# Sequence changes in a minibinder against a putative pterin-4-alpha-carbinolamine dehydratase

The target is a putative pterin-4-alpha-carbinolamine dehydratase from Nitrososphaerota.

Target sequence: MEGALTRRLKVEEAKRMVARIRPWRLAGRYIYRSVKTRDFAEALKLLNRIARVAEEANHHPDVELGYGYLRLRLTTHDAGGLTVRDFSLAERVERVISLWSRGLRGRRRV

Starting binder sequence: MRRRRRDPKYLKVKIYSSDPSDTGTLKVEFYEVNGKGKRPEERLRATFKLTPSNFRNIFDILEAAVKEFERRRRRRRK

Structure prediction before any mutation:
């Protein structure tokens, strides 16, 4: 049933779901995630990893990147708002960001 | 020219769906950001369109754009 998979979430549903992925914030019909990076090259590398996840999910964020930052926002355009697809992707993306931020990017541990 | 132009600027990129469908067209915009502080000048320099099925190709496009942007900066400095 295609309608069930693309159903726009009610506001209370979206609020509960975003609370489970705390770095993400709800605003209007979007959820947002901002990440600080060292420079543009690091933002691009992180985006590269996120894009692989988005491609696998067949769902893509809006993206802005510049010197020292990567900003993402998710919505389901043809539903006119947020759907479970947005939160599913956000969870996967957040795992990528978490691994990257914990210093697995080639930082020395000794 | 009366207005001073500064040396090379930073690159800003926006990628977003301009189509209400997630399977529609993605727009990629490249901006030149000039200046420092809280309100830098931003100038749109290039726009591309991608389909979602080619989302991975955005990396090749971004790498090419960064290289070209850096080439133009170096020429202006010389």
């Amino acid at each position: 049933m295609e309608g069930a998979l693309t159903r726009r979430l009610k506001v209370e549903e979206a609020k509960r779901m975003v609370a489970r992925i705390r770095p993400w914030r709800l605003a209007g019909r979007y959820i947002y995630r901002s990440v600080k990076t060292r420079d543009f090259a690091e933002a691009l590398k992180l985006l590269n990893r996120i894009a692989r996840v988005a491609e696998e999910a067949n769902h893509h964020p809006d993206v802005e990147l510049g010197y020292g930052y990567l900003r993402l926002r998710l919505t389901t355009h043809d539903a006119g708002g947020l759907t479970v697809r947005d939160f599913s992707l956000a969870e996967r993306v957040e795992r990528v960001i978490s691994l990257w931020s914990r210093g697995l990017r080639g930082r020395r541990r000794v | 020219m009366r207005r001073r132009r500064r040396d090379p600027k930073y690159l800003k990129v926006k990628i977003y769906s301009s189509d209400p469908s997630d399977t529609g067209t993605l727009k990629v915009e490249f901006y030149e950001v000039n200046g420092k502080g809280k309100r830098p000048e931003e100038r749109l320099r290039a726009t591309f369109k991608l389909t979602p099925s080619n989302f991975r190709n955005i990396f090749d496009i971004l790498e090419a754009a960064v290289k070209e942007f850096e080439r133009r900066r170096r020429r202006r400095r010389k």

All structures and outcomes described here are computed predictions, not measurements.

## L11→N/I15→T/F59→L

L11→N/I15→T/F59→L is predicted to destabilize the complex severely. In the starting binder, first-strand residues L11 and I15 lie against target F40 and V63, respectively, while helical F59 covers target L47, N48 and A51. The mutant cannot be placed reliably. Polar side chains probably suit the strand's hydrophobic partners poorly, although the three effects are not separated.

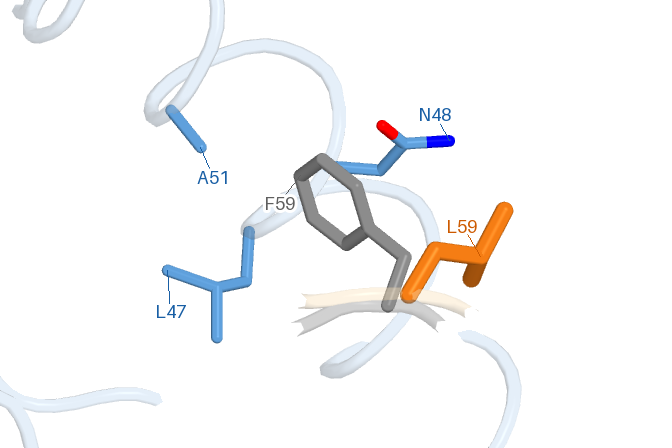
F59→L laid onto the parent pose near target L47, N48 and A51, with the old side chain gray, the new one orange and target residues blue. Only one of the repeated predictions is pictured each time, with dashes for its possible hydrogen bonds; some don't hold up in repeat predictions, and the text doesn't count them.

## K12→F/P20→E

K12→F/P20→E greatly diminishes predicted binding, leaving no dependable binding mode. Phenylalanine cannot keep the salt bridge from strand residue K12 to target E64. Loop residue P20 grazes target H77 and D78, so glutamate there might be repelled by D78. Either change could be responsible.

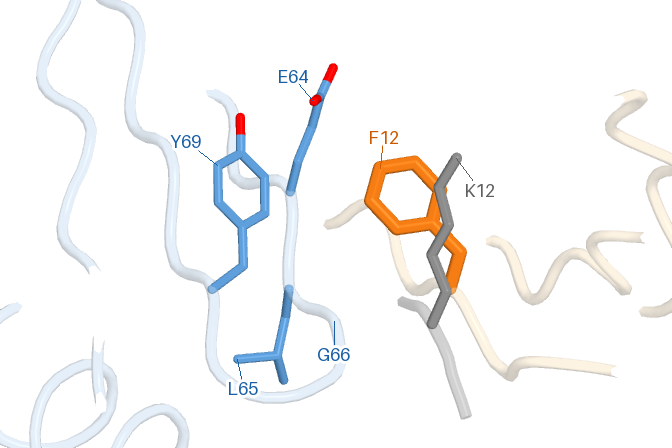
K12→F beside target E64, L65, G66 and Y69.

## S17→D/R56→L/L62→I

With S17→D/R56→L/L62→I, predicted stability is essentially unchanged, and the starting design remains the parent sequence. On the binder strand, D17 only brushes target D62 and H77, whereas serine rests against H77. Loop residue L56 retains contact with target E55, and helical I62 reaches target F40 as well as L44. Small gains and losses may cancel.

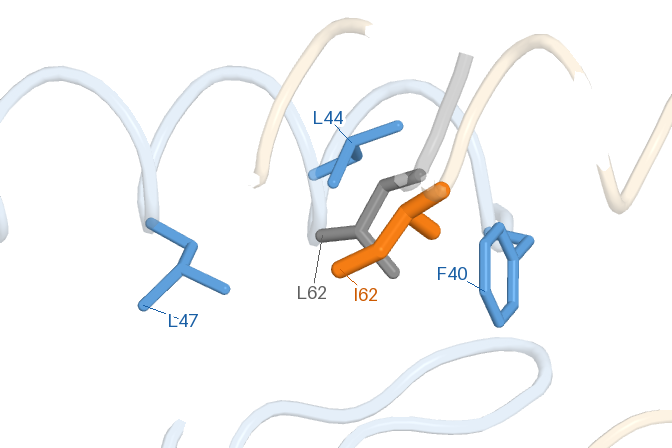
L62→I with target F40, L44 and L47.

## P52→S

P52→S is predicted to leave binding about the same and is not kept. Proline and serine at this loop position both merely skim target H60, suggesting that the proline ring contributes little here.

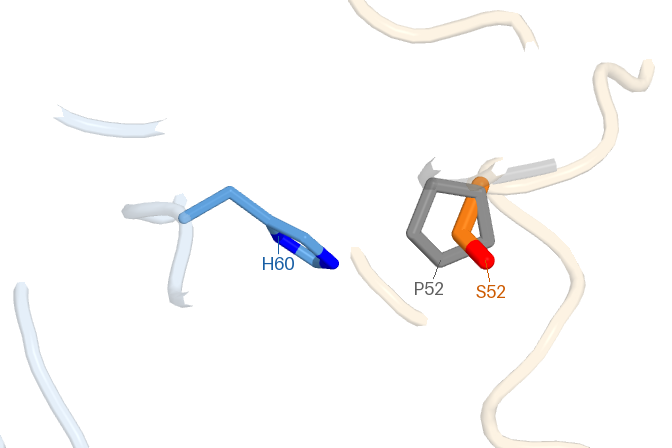
P52→S next to target H60.

## K14→L/S17→N/P20→S

K14→L/S17→N/P20→S is predicted to stabilize the complex, and this mutant becomes the parent sequence. Strand residues L14 and N17 preserve contacts with target E64 and H77, respectively, and the N17 backbone adds a hydrogen bond to target D62. Binder S20 stays peripheral, but nearby D22 now meets target T76 and H77, hydrogen-bonding to the H77 backbone. A better-seated loop may explain the gain, which cannot be assigned to one change.

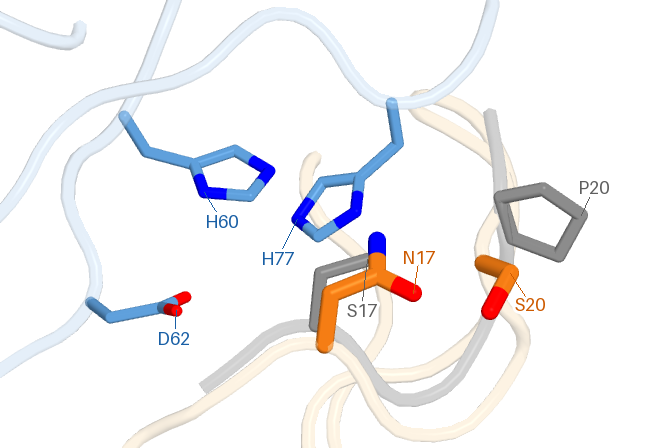
S17→N/P20→S near target H60, D62 and H77.

## L14→F/P52→Y/L62→S

The L14→F/P52→Y/L62→S mutant shows diminished predicted binding. Strand residue F14 touches target V63 in addition to E64, and loop residue Y52 settles against target H60. Helical S62 still meets target L44, so the contacts alone do not explain the decline. One possibility is that small, polar serine covers that hydrophobic surface less well than leucine or isoleucine.

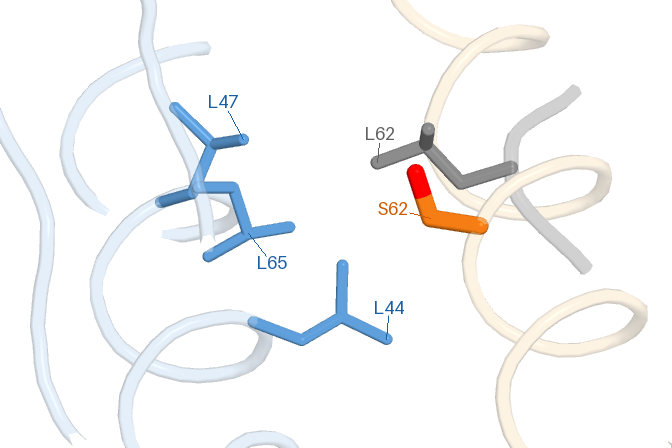
L62→S with target L44, L47 and L65.

## I15→W/R56→Y

I15→W/R56→Y is predicted to destabilize the complex. Binder W15 keeps both the strand's backbone hydrogen bond and its packing with target V63, while loop residue Y56 largely loses arginine's contact with target E55. Tryptophan may be too bulky for the space isoleucine occupies, but its effect is not isolated.

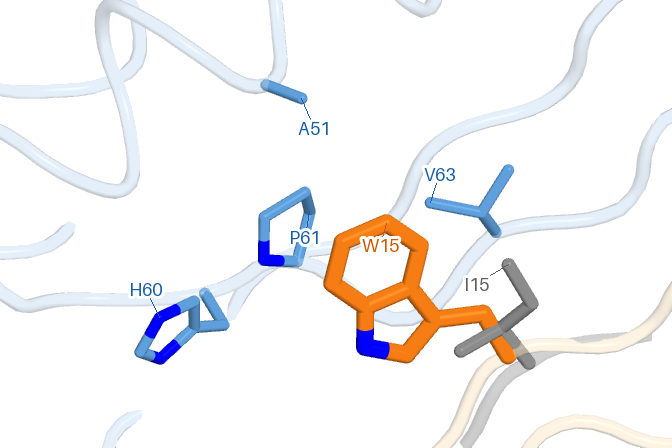
I15→W among target A51, H60, P61 and V63.

## R56→G/F59→G

R56→G/F59→G is predicted to boost binding, and both changes are carried forward. In the parent sequence, loop residue R56 lies against target E55, and helical F59 against target L44 and N48. Afterward, G56 makes only glancing contacts and the G59 backbone hydrogen-bonds to target N48. Binder F55 gains target V63 and binder I58 gains target L47, although N17 loses its bond to target D62. Removing two large side chains plausibly lets their hydrophobic neighbors sit closer.

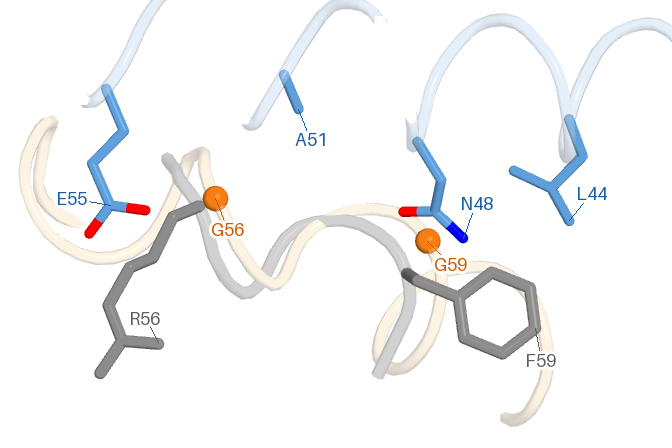
R56→G/F59→G facing target L44, N48, A51 and E55.

## Y10→T

Y10→T stabilizes the modelled complex and joins the parent sequence. Tyrosine in this loop leans on target Y67, whereas threonine has no persistent partner. Binder D7, however, now hydrogen-bonds to the backbone of target F40 and contacts target D39 despite their like charges. The benefit thus seems indirect, perhaps because a smaller residue lets the loop rearrange.

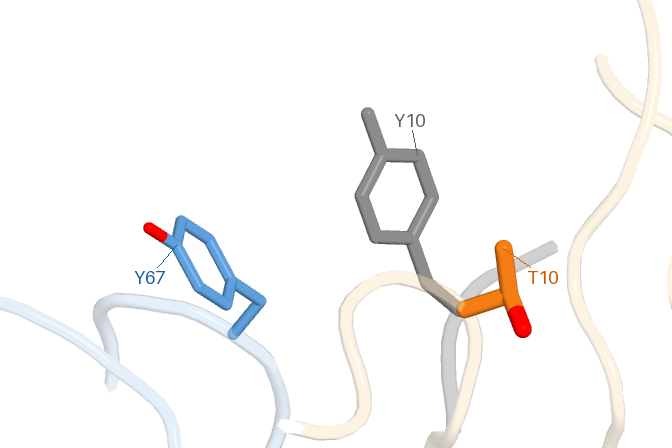
Y10→T beside target Y67.

## D19→Y/F55→Y

For D19→Y/F55→Y, the prediction is sharply diminished binding. Loop residue F55 nestles among target A51, A54, H60, P61 and V63, and tyrosine loses the last two. Binder D7 also leaves its site. Y19, at a previously unengaged loop position, reaches target H77, while binder T10 meets target Y67 and the G56 backbone bonds to target E55, but these gains do not compensate. The Y55 hydroxyl may fit the largely nonpolar pocket poorly, though Y19 could also contribute.

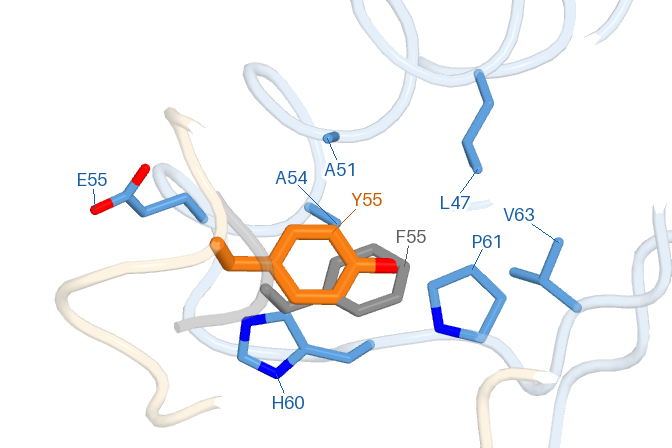
F55→Y among target A51, A54, H60, P61 and V63.

## Y16→I/D19→Y/T47→V

Y16→I/D19→Y/T47→V is predicted to destabilize the complex greatly. In the parent sequence, strand residue Y16 rests on target D62, while D19 in the loop and T47 in the third strand have no lasting target contact. The mutant's placement is too uncertain to reveal a cause. Both mutants carrying Y19 fare very poorly, but neither tests it alone.

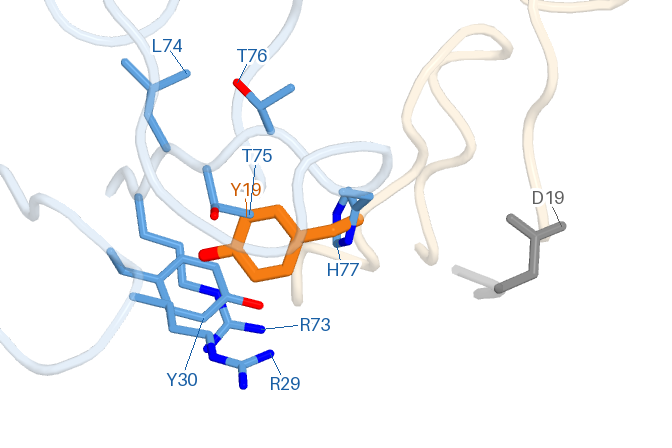
D19→Y laid onto the parent pose near target R29, Y30, T75, T76 and H77.

## Y16→I

On its own, Y16→I is predicted to diminish binding, though less than the preceding triple change. Isoleucine scarcely reaches target D62, and binder D22 loses its contact with target T76 and its hydrogen bonds to H77 and D78. The aromatic side chain may therefore both cover D62 and help position the following loop.

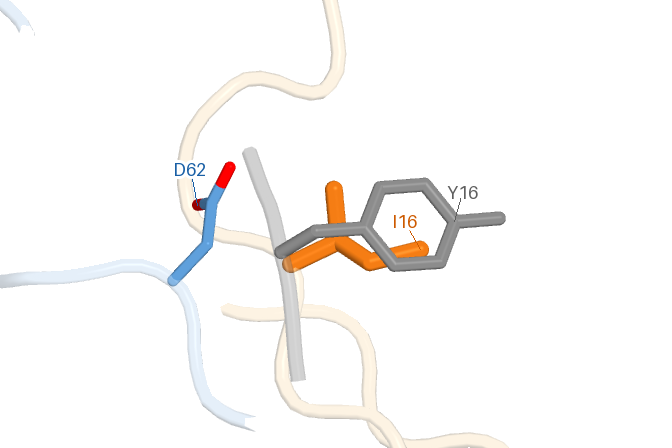
Y16→I opposite target D62.

## K12→V/N17→T/P52→L

K12→V/N17→T/P52→L strongly destabilizes the predicted complex. The binder shifts: strand position 12 moves from target E64 to F40, and binder L14 forms a backbone hydrogen bond with target L65, previously the partner of binder V13. Binder T17 loses target H77, loop residue L52 loses target H60, and binder D7 disengages. This suggests that the strand slips out of register, possibly because valine favors a more hydrophobic neighbor than lysine does.

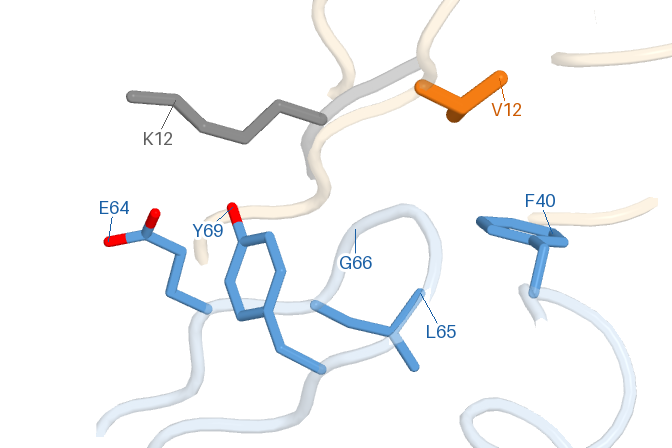
K12→V with target F40, E64, L65, G66 and Y69.

## R5→Y/D19→E/L62→I

Predicted binding holds steady with R5→Y/D19→E/L62→I, and the parent sequence is retained. At two previously unengaged loop positions, Y5 just brushes target A41 and E19 finds no partner. Helical I62 adds target F40 and L65 to its L44 contact, while binder P52 loses target H60. Isoleucine again appears tolerated at position 62, with no evident net advantage.

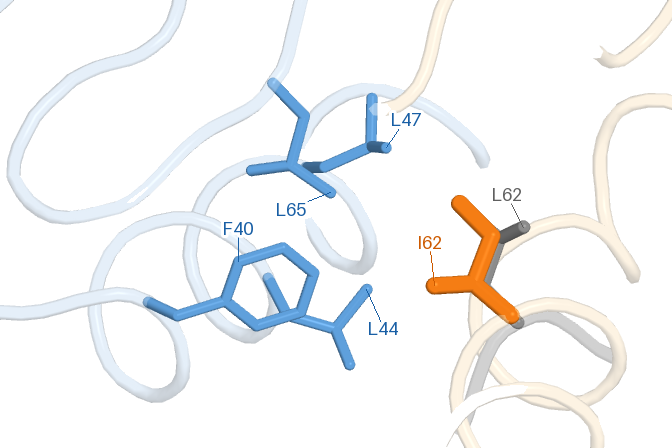
L62→I near target F40, L44, L47 and L65.

## T51→P

T51→P has little effect on predicted stability and is not adopted. Neither residue at this loop position engages the target consistently. Binder D60 gains a hydrogen bond to target N48, perhaps offsetting the contacts lost between binder N17 and target H77, and between binder L26 and P52 and target H60.

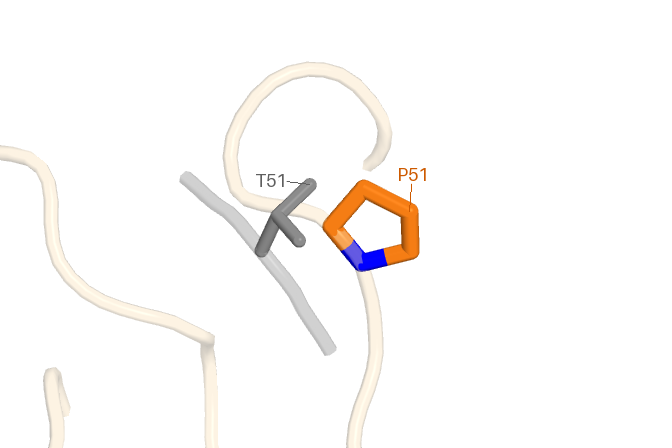
T51→P, with no target residue near enough to draw.

## K12→V/F55→M/E63→V

K12→V/F55→M/E63→V is predicted to diminish binding drastically, and no reliable arrangement emerges. The changes replace the strand lysine beside target E64, the loop phenylalanine in the pocket around target A51 and V63, and a helical glutamate that grazes target L44. Positions 12 and 55 are the likelier causes, since every mutant altering either fares very poorly, though always alongside other changes.

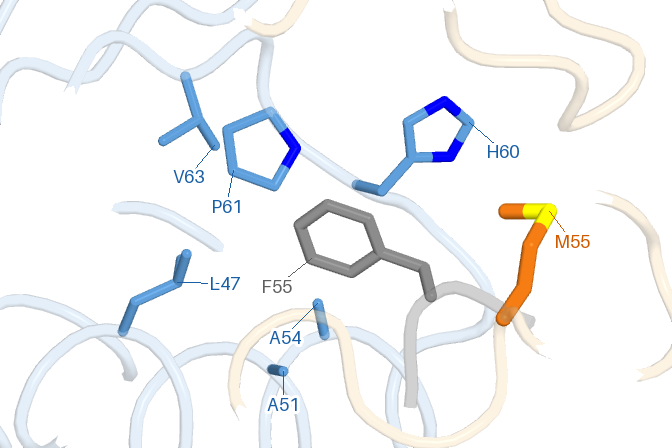
F55→M laid onto the parent pose among target A51, A54, H60, P61 and V63.

## Y10→T/K14→L/S17→N/P20→S/R56→G/F59→G

The best design overall combines these retained changes. It is predicted to form a far more stable complex than the starting binder, with a confidently modelled interface.

Final binder sequence: MRRRRRDPKTLKVLIYNSDSSDTGTLKVEFYEVNGKGKRPEERLRATFKLTPSNFGNIGDILEAAVKEFERRRRRRRK

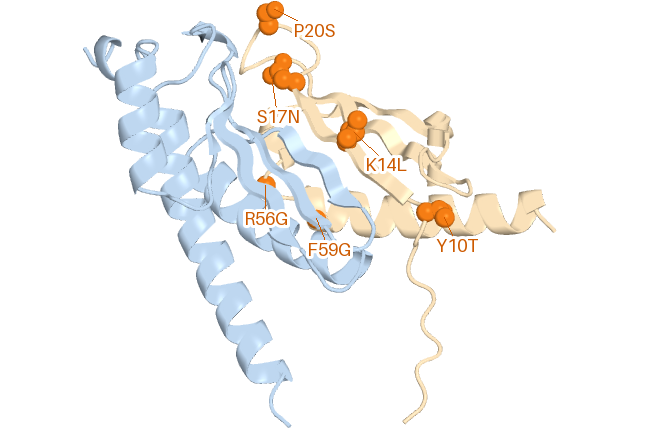
The whole final complex, with the target pale blue, the binder pale orange and side chains that differ from the start as orange spheres.

The predictions favor a binder strand whose V13 and I15 pair through the backbone with target L65 and V63. Hydrophobic side chains surround this pairing: binder L11, V13 and V66 on target F40, I58 on target L47, leucine or isoleucine at 62 on target L44, and F55 in the pocket between target A51 and V63. Binder K12 and Y16 cover the acidic target residues E64 and D62, while binder D7 and D22 hydrogen-bond to the target backbone at either end. Threonine at 10 and paired glycines at 56 and 59 are also favored, apparently because they let neighbors engage.

The predictions disfavor isoleucine at binder position 16. With less certainty, because the evidence comes from combined changes, they also argue against replacing K12 or F55, placing polar residues at 11, 15 or 62, and introducing tryptophan at 15 or tyrosine at 19.